A single phenylalanine was the only aromatic residue in this binding site, a long helical surface rich in alanine, valine, leucine and isoleucine. The target was a methyl-accepting transducer domain-containing protein from Hyphomicrobiales, possibly just one domain of it, and the binder was a 63-residue minibinder with two helices.

Target sequence: MRKIEASSSEVANIISVIDEIAFQTNLLALNAGVEAARAGEAGKGFAVVAQEVRELAQRSAKAAKEIKDLIRNSSVEVGTGVKLVSDTGEALTTISQFIVTMNQHMDSIATSAKEQSIGLAEVNTAVNQMQFLRGSGNRRQARQ

Starting binder sequence: DKRLRDAAKRIAADQLAGLERAERRVKKIERDDPDDPEVSPIGDDFIPQLRPLIRLLRRLLRL

The predicted pose of the binder on its target:
């Protein structure tokens, strides 16, 4: 992004110089045109040249303005893109934080599952002991 | 970016060509009628003012 902005600034400087030259050229042509008009018939050749130089200056200024406007529009688009990239980075950070939290929950779930498994094994053992004791008691009762 | 710089230099090249043409035409007018006191002062004022602009444009186009 900074590289693009530096390039736009370079072109903007070139355009600024062109625009200044067009302005000075226009003033020069205007002055020359006035002097040519004062000379009347003798100044007709200079009057034609002055008018052509003035038209050149005006054409150059218009073209320079068009490029200046394109640079300004491009700078706005770059600024919009920078904001969008920044917003995306923030979203990715939030997603990363969520993933970390999910891993912590998965670790807790895994621990709980292990404890449940141990508890179920203890229950199973106790159930087997009760069935054995019940069978043993039945043999003693069968006597008598 | 490169296209915009090329377009800017084309504008400068057009300015330079136009100013150089104007200088040549003024010098031709002065040469064709060197004794006219109404014509000579116009050229004498105009040409020195053109030269700095031409010089700046030539420098700009070298960049």
């Amino acid at each position: 992004m900074r590289k693009i902005e530096a390039s736009s600034s370079e072109v903007a400087n070139i355009i600024s110089v062109i625009d200044e030259i067009a302005f000075q050229t226009n003033l020069l042509a205007l002055n020359a045109g006035v002097e040519a008009a004062r000379a009347g018939e003798a100044g007709k050749g200079f009057a034609v040249v002055a008018q052509e130089v003035r038209e050149l200056a005006q054409r150059s200024a218009k073209a320079a303005k068009e490029i200046k406007d394109l640079i300004r529009n491009s700078s706005v688009e770059v600024g919009t893109g920078v904001k969008l990239v920044s917003d995306t980075g923030e979203a990715l950070t939030t997603i990363s934080q969520f993933i970390v939290t999910m891993n912590q929950h998965m670790d807790s779930i895994a621990t709980s599952a292990k404890e449940q498994s141990i508890g179920l094994a203890e229950v199973n053992t106790a159930v087997n002991q009760m069935q054995f004791l019940r069978g043993s008691g039945n043999r003693r009762q069968a006597r008598q | 970016d490169k296209r915009l710089r090329d377009a800017a230099k084309r504008i400068a090249a057009d300015q330079l060509a136009g100013l150089e043409r104007a200088e040549r035409r003024v010098k031709k007018i002065e040469r064709d009628d060197p004794d006219d006191p109404e014509v000579s002062p116009i050229g004498d004022d105009f040409i020195p003012q053109l030269r700095p602009l031409i010089r700046l444009l030539r420098r700009l186009l070298r960049l």

All structures and outcomes here were computed, by modelling each complex and scoring its interface, and none was measured. Each candidate carried binder mutations and was compared with the template, the best design up to that point.

The first candidate changed aspartate 14 to asparagine, glutamine 15 to lysine, isoleucine 42 to lysine and aspartate 45 to serine, and was predicted to impair binding severely. No reliable complex emerged. Binder Gln15 had hydrogen-bonded to the backbone of target Ile18, and binder Ile42 had rested against target Glu35 and Phe46. Lysines may have suited these largely nonpolar surroundings poorly, though no mutation was tested alone.

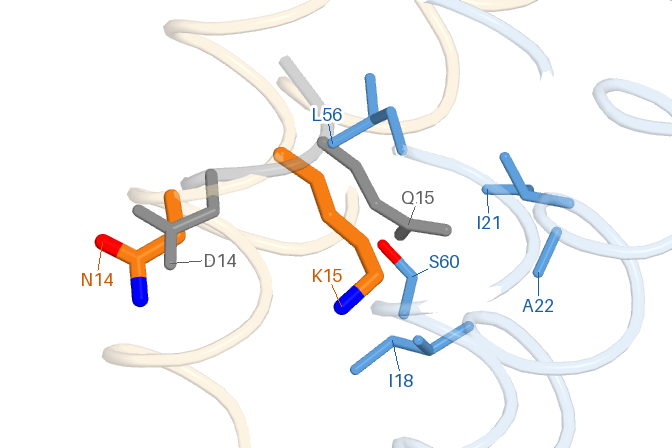
Glutamine 15 to lysine and aspartate 14 to asparagine, overlaid on the template's pose near target Ile18, Leu56 and Ser60, with old side chains gray, new ones orange and target residues blue. These views use one predicted model apiece and draw its polar contacts as dashes; the text goes by what most predictions agree on, which may be fewer bonds.

Changing leucine 4 to tyrosine, arginine 5 to leucine, glutamine 15 to phenylalanine and leucine 53 to arginine was predicted to improve binding. Binder Phe15 gave up the glutamine's hydrogen bond but spread across target Ile21, Ala22, Thr25, Leu56, Ala57 and Ser60, where small side chains plausibly left room for a ring. Binder Tyr4 added target Ile71 to its contacts with Val11 and Leu70, while binder Arg53 hydrogen-bonded to target Gln24. Binder position 5 lost its salt bridge to target Glu10. The credit belonged to the group, which became the template.

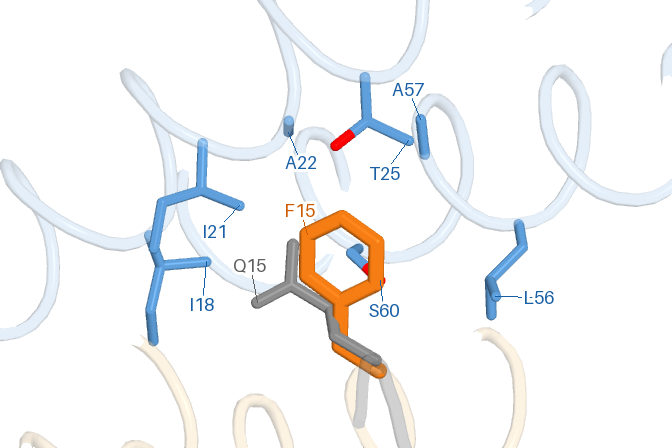
Glutamine 15 to phenylalanine among target Ile21, Ala22, Thr25, Leu56, Ala57 and Ser60.

Tyrosine 4 to lysine, phenylalanine 15 to tryptophan, glutamine 49 to leucine and leucine 50 to isoleucine together proved far inferior by the score. The model could not place this binder with confidence. Tryptophan may have been too bulky for the phenylalanine's niche, or lysine a poor partner for target Val11, Leu70 and Ile71.

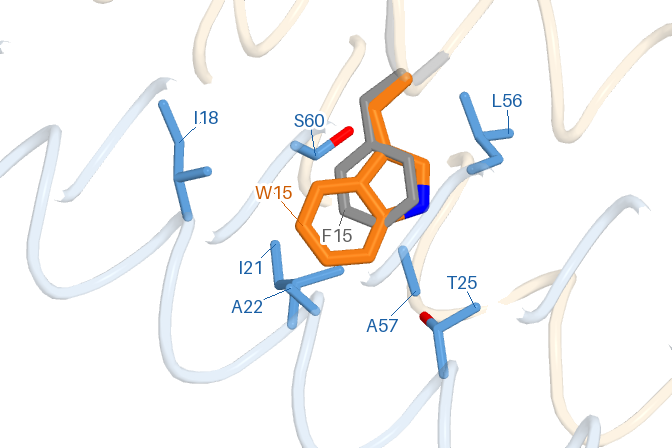
Phenylalanine 15 to tryptophan, overlaid on the template's pose near target Ile21, Thr25 and Leu56.

The next candidate combined alanine 22 to glutamate, arginine 25 to leucine, isoleucine 42 to leucine and arginine 53 to tyrosine, and scored about level with the template. Binder Leu42 kept the isoleucine's contacts. Binder Glu22 reached target Val49 and Val53 but brought its negative charge near target Glu52. The salt bridge to Glu52 and the hydrogen bond to target Gln24 both disappeared, so neither seemed indispensable. The template stayed.

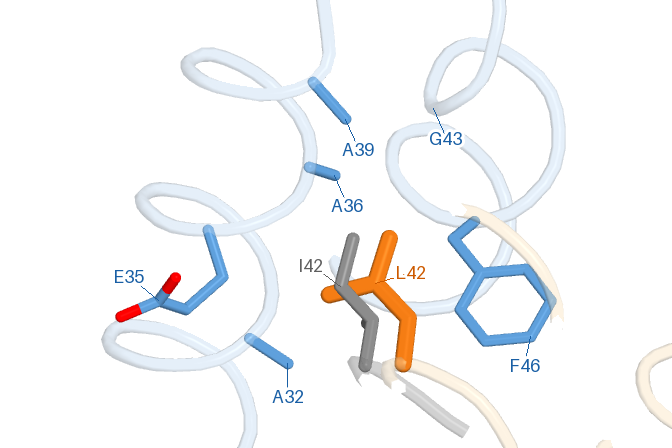
Isoleucine 42 to leucine beside target Glu35, Ala36 and Phe46.

Arginine 25 to lysine, on its own, left predicted binding essentially unchanged and was not kept. Like arginine, lysine offered a hydrocarbon stem to target Val49 and a positive tip to target Glu52.

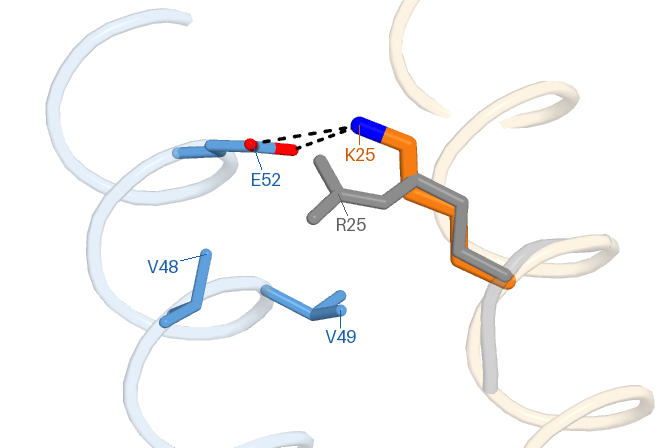
Arginine 25 to lysine beside target Val48, Val49 and Glu52.

With leucine 5 to alanine, alanine 12 to lysine, phenylalanine 46 to methionine and arginine 53 to methionine, predicted binding was badly impaired. No dependable pose remained to inspect. Binder Ala12 had sat against target Ile18, perhaps too closely to accommodate lysine, and the ring of binder Phe46 had covered target Leu28, Ala32 and Val53. Either replacement could have been costly.

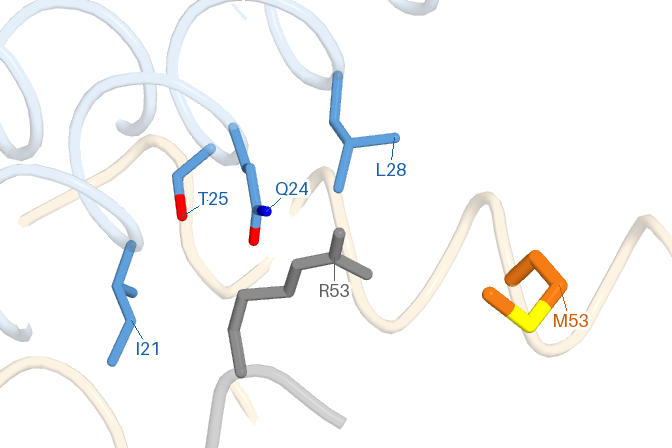
Arginine 53 to methionine, overlaid on the template's pose near target Ile21, Gln24 and Leu28.

Isoleucine 11 to serine, paired with leucine 19 to methionine, was inferior by the score. In the binder's first helix, Ile11 had nestled among target Ile18, Ser60, Ala63 and Ile67; the small, polar serine only grazed that patch and missed Ile67. Binder Met19 also had less contact with target Leu56 than the leucine had. Lost hydrophobic packing was the likely cost.

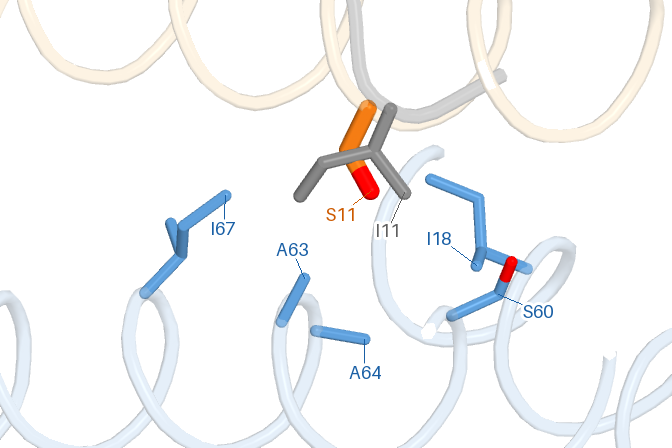
Isoleucine 11 to serine among target Ile18, Ser60, Ala63 and Ile67.

Mutating glutamate 38 to tyrosine made no appreciable difference to the score, and the template stood. The ring settled against target Ala39, which the glutamate had only brushed, while binder Leu60 lost touch with target Ile18. Extra bulk at this end of the site apparently offered little.

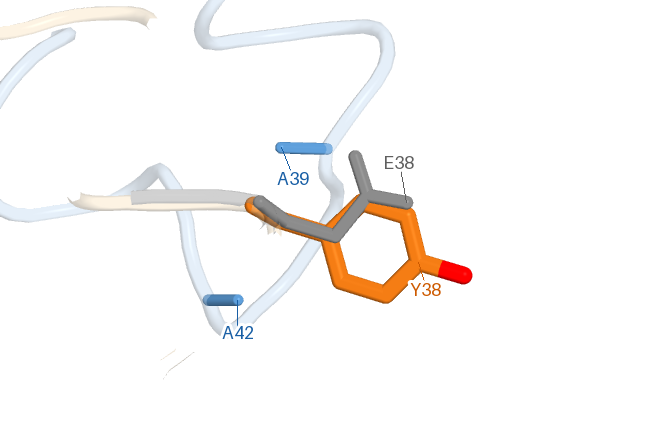
Glutamate 38 to tyrosine near target Ala39 and Ala42.

A candidate carrying arginine 25 to asparagine, phenylalanine 46 to aspartate, leucine 50 to asparagine and arginine 53 to methionine was far inferior by the score. Its position on the target was uncertain. Aspartate replaced a ring that had faced target Leu28, Ala32 and Val53, and burying a charge there would be expected to be unfavorable, though the other mutations may have contributed.

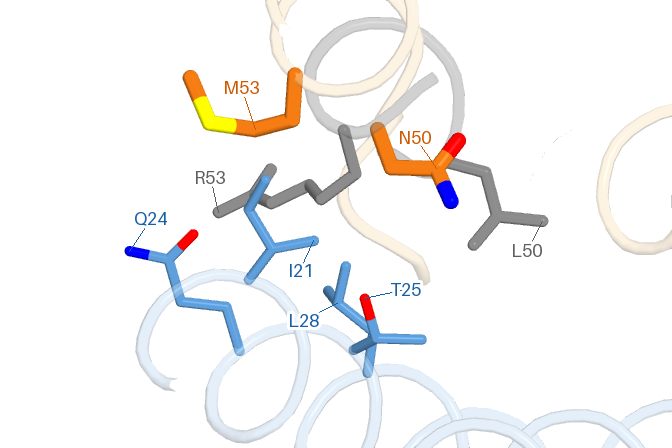
Arginine 53 to methionine and leucine 50 to asparagine, overlaid on the template's pose near target Gln24, Thr25 and Leu28.

Phenylalanine 15 to leucine, isoleucine 29 to leucine, isoleucine 42 to glutamine and leucine 56 to valine left the score about where it was, and were not adopted. Binder Leu15 covered less ground than the ring but still met target Ile21, Leu56 and Ser60, suggesting that a medium-sized hydrophobic residue could serve. Binder Leu29 lost contact with target Phe46, whereas binder Gln42 kept it, and binder Val56 still touched target Ile21.

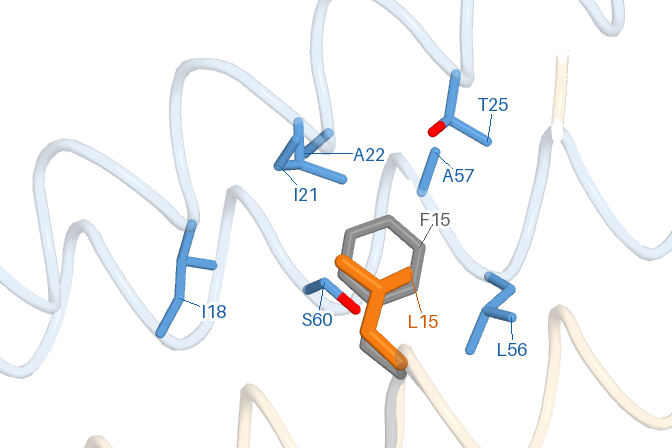
Phenylalanine 15 to leucine among target Ile21, Leu56 and Ser60.

Combining alanine 7 to serine, aspartate 14 to proline, leucine 50 to methionine and leucine 56 to serine was predicted to impair binding greatly. No credible arrangement was found. Proline lacks the backbone hydrogen that a helix needs and may have distorted the binder's first helix. The serines also put polar groups where binder Ala7 and Leu56 had met target Ile67 and Ile21, respectively.

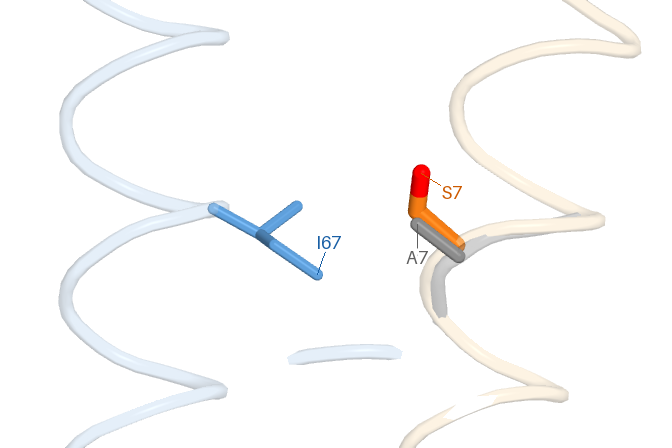
Alanine 7 to serine beside target Ile67.

Lysine 2 to asparagine with leucine 56 to glutamine was superior by the score, and the pair entered the template. Binder position 2 had no stable target contact before or after, and binder Gln56 lay against target Ile21 as the leucine had. Elsewhere, binder Phe46 and Leu50 picked up target Ala50 and Leu28, respectively, while other contacts faded. These shifts did not clearly explain the gain.

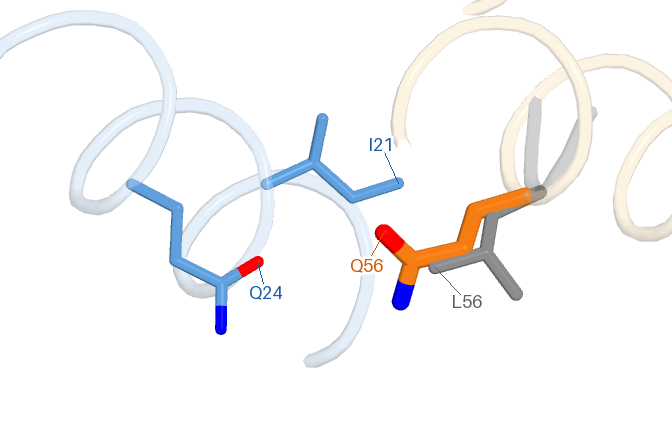
Leucine 56 to glutamine beside target Ile21 and Gln24.

Glutamine 49 to serine and leucine 50 to isoleucine had little effect on predicted binding and were set aside. Binder Ser49 still touched target Leu28, while binder Ile50 scarcely reached it. This suggested that the isoleucine alone had not caused the third candidate's decline.

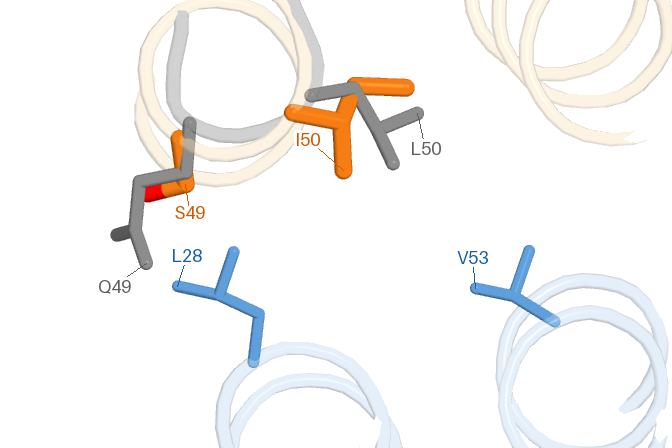
Leucine 50 to isoleucine and glutamine 49 to serine near target Leu28 and Val53.

Leucine 5 to arginine, aspartate 6 to alanine, phenylalanine 15 to alanine and proline 37 to arginine were jointly predicted to impair binding. Binder Arg5 regained the salt bridge to target Glu10 but left target Val11, and binder positions 6 and 37 stayed clear of the target. Binder Ala15 only skimmed target Leu56 and Ser60, so the vacated niche seemed the likeliest cause.

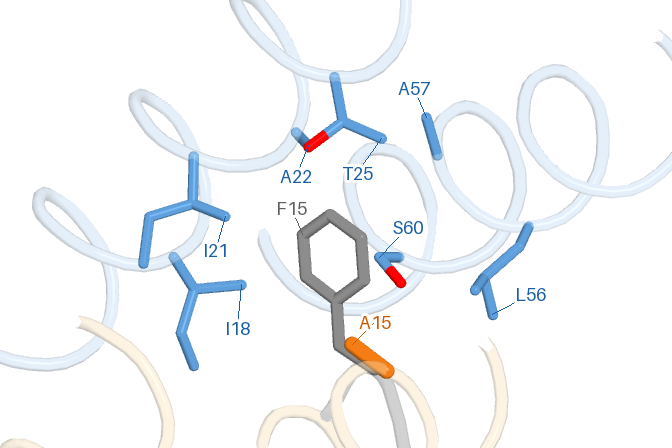
Phenylalanine 15 to alanine among target Ile21, Thr25, Leu56 and Ser60.

The candidate with arginine 53 to glutamate and leucine 60 to arginine came out far inferior by the score. Binder Glu53 still touched target Ile21 but lost both packing and hydrogen bonding with target Gln24. Binder Arg60 formed a salt bridge with target Glu20 and kept target Val17, but gave up target Ile14. The new charge pair apparently could not make up for these losses.

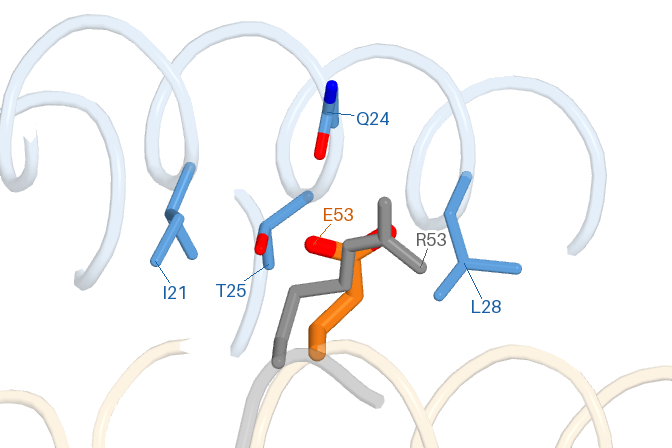
Arginine 53 to glutamate near target Ile21, Gln24 and Leu28.

Arginine 10 to glutamine scored much like the template and was not retained. Neither side chain made a lasting contact with the target, consistent with a position outside the interface.

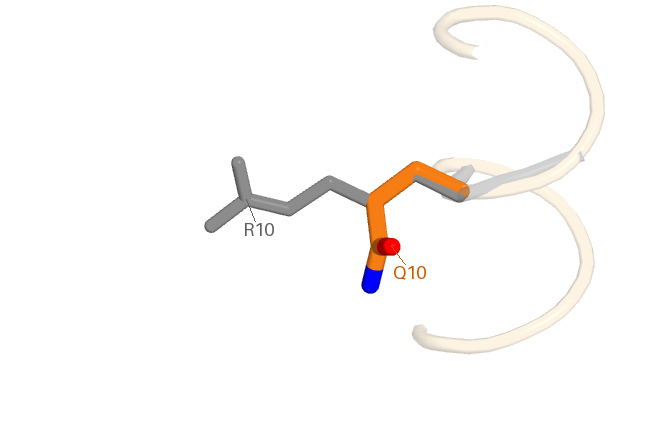
Arginine 10 to glutamine, with no target residue close enough to draw.

Proline 48 to alanine was predicted to improve binding and was carried forward. Neither residue made a stable target contact, but nearby binder Phe46 exchanged target Val53 for Val49. Alanine favors helices, so it may have steadied the binder's second helix, an indirect effect that the contacts could not confirm.

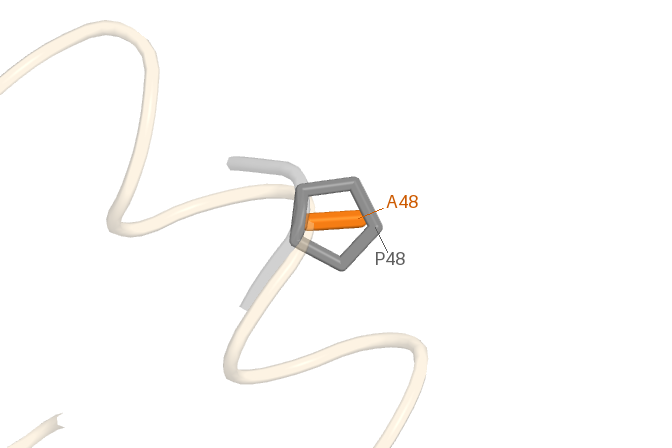
Proline 48 to alanine, with no target residue close enough to draw.

That candidate was the best overall, far superior to the start by the score and with a confidently modelled interface. It carried Asn2, Tyr4, Leu5, Phe15, Ala48, Arg53 and Gln56.

Final binder sequence: DNRYLDAAKRIAADFLAGLERAERRVKKIERDDPDDPEVSPIGDDFIAQLRPRIRQLRRLLRL

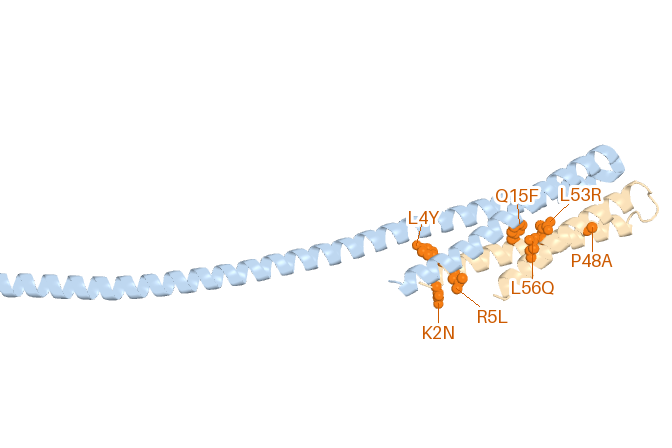
The final complex, with the target pale blue, the binder pale orange and side chains that differ from the start as orange spheres.

The predictions favored hydrophobic coverage along both binder helices, although most mutations were tested only in groups. On the first helix, that meant tyrosine at 4 against target Val11, Leu70 and Ile71, isoleucine at 11 between target Ile18 and Ile67, and phenylalanine, or perhaps leucine, at 15 between target Ile21 and Leu56. On the second, it meant phenylalanine at 46 over target Leu28 and Ala32, leucine at 60 against target Ile14 and Val17, and alanine rather than proline at 48. Binder position 53 suited a long side chain reaching target Ile21 and Gln24, such as arginine or tyrosine, while positions 10, 25 and 38 tolerated change. The predictions argued against shrinking binder residues 11 or 15, placing proline within a helix, and trading hydrophobic packing for charge, even when a salt bridge resulted.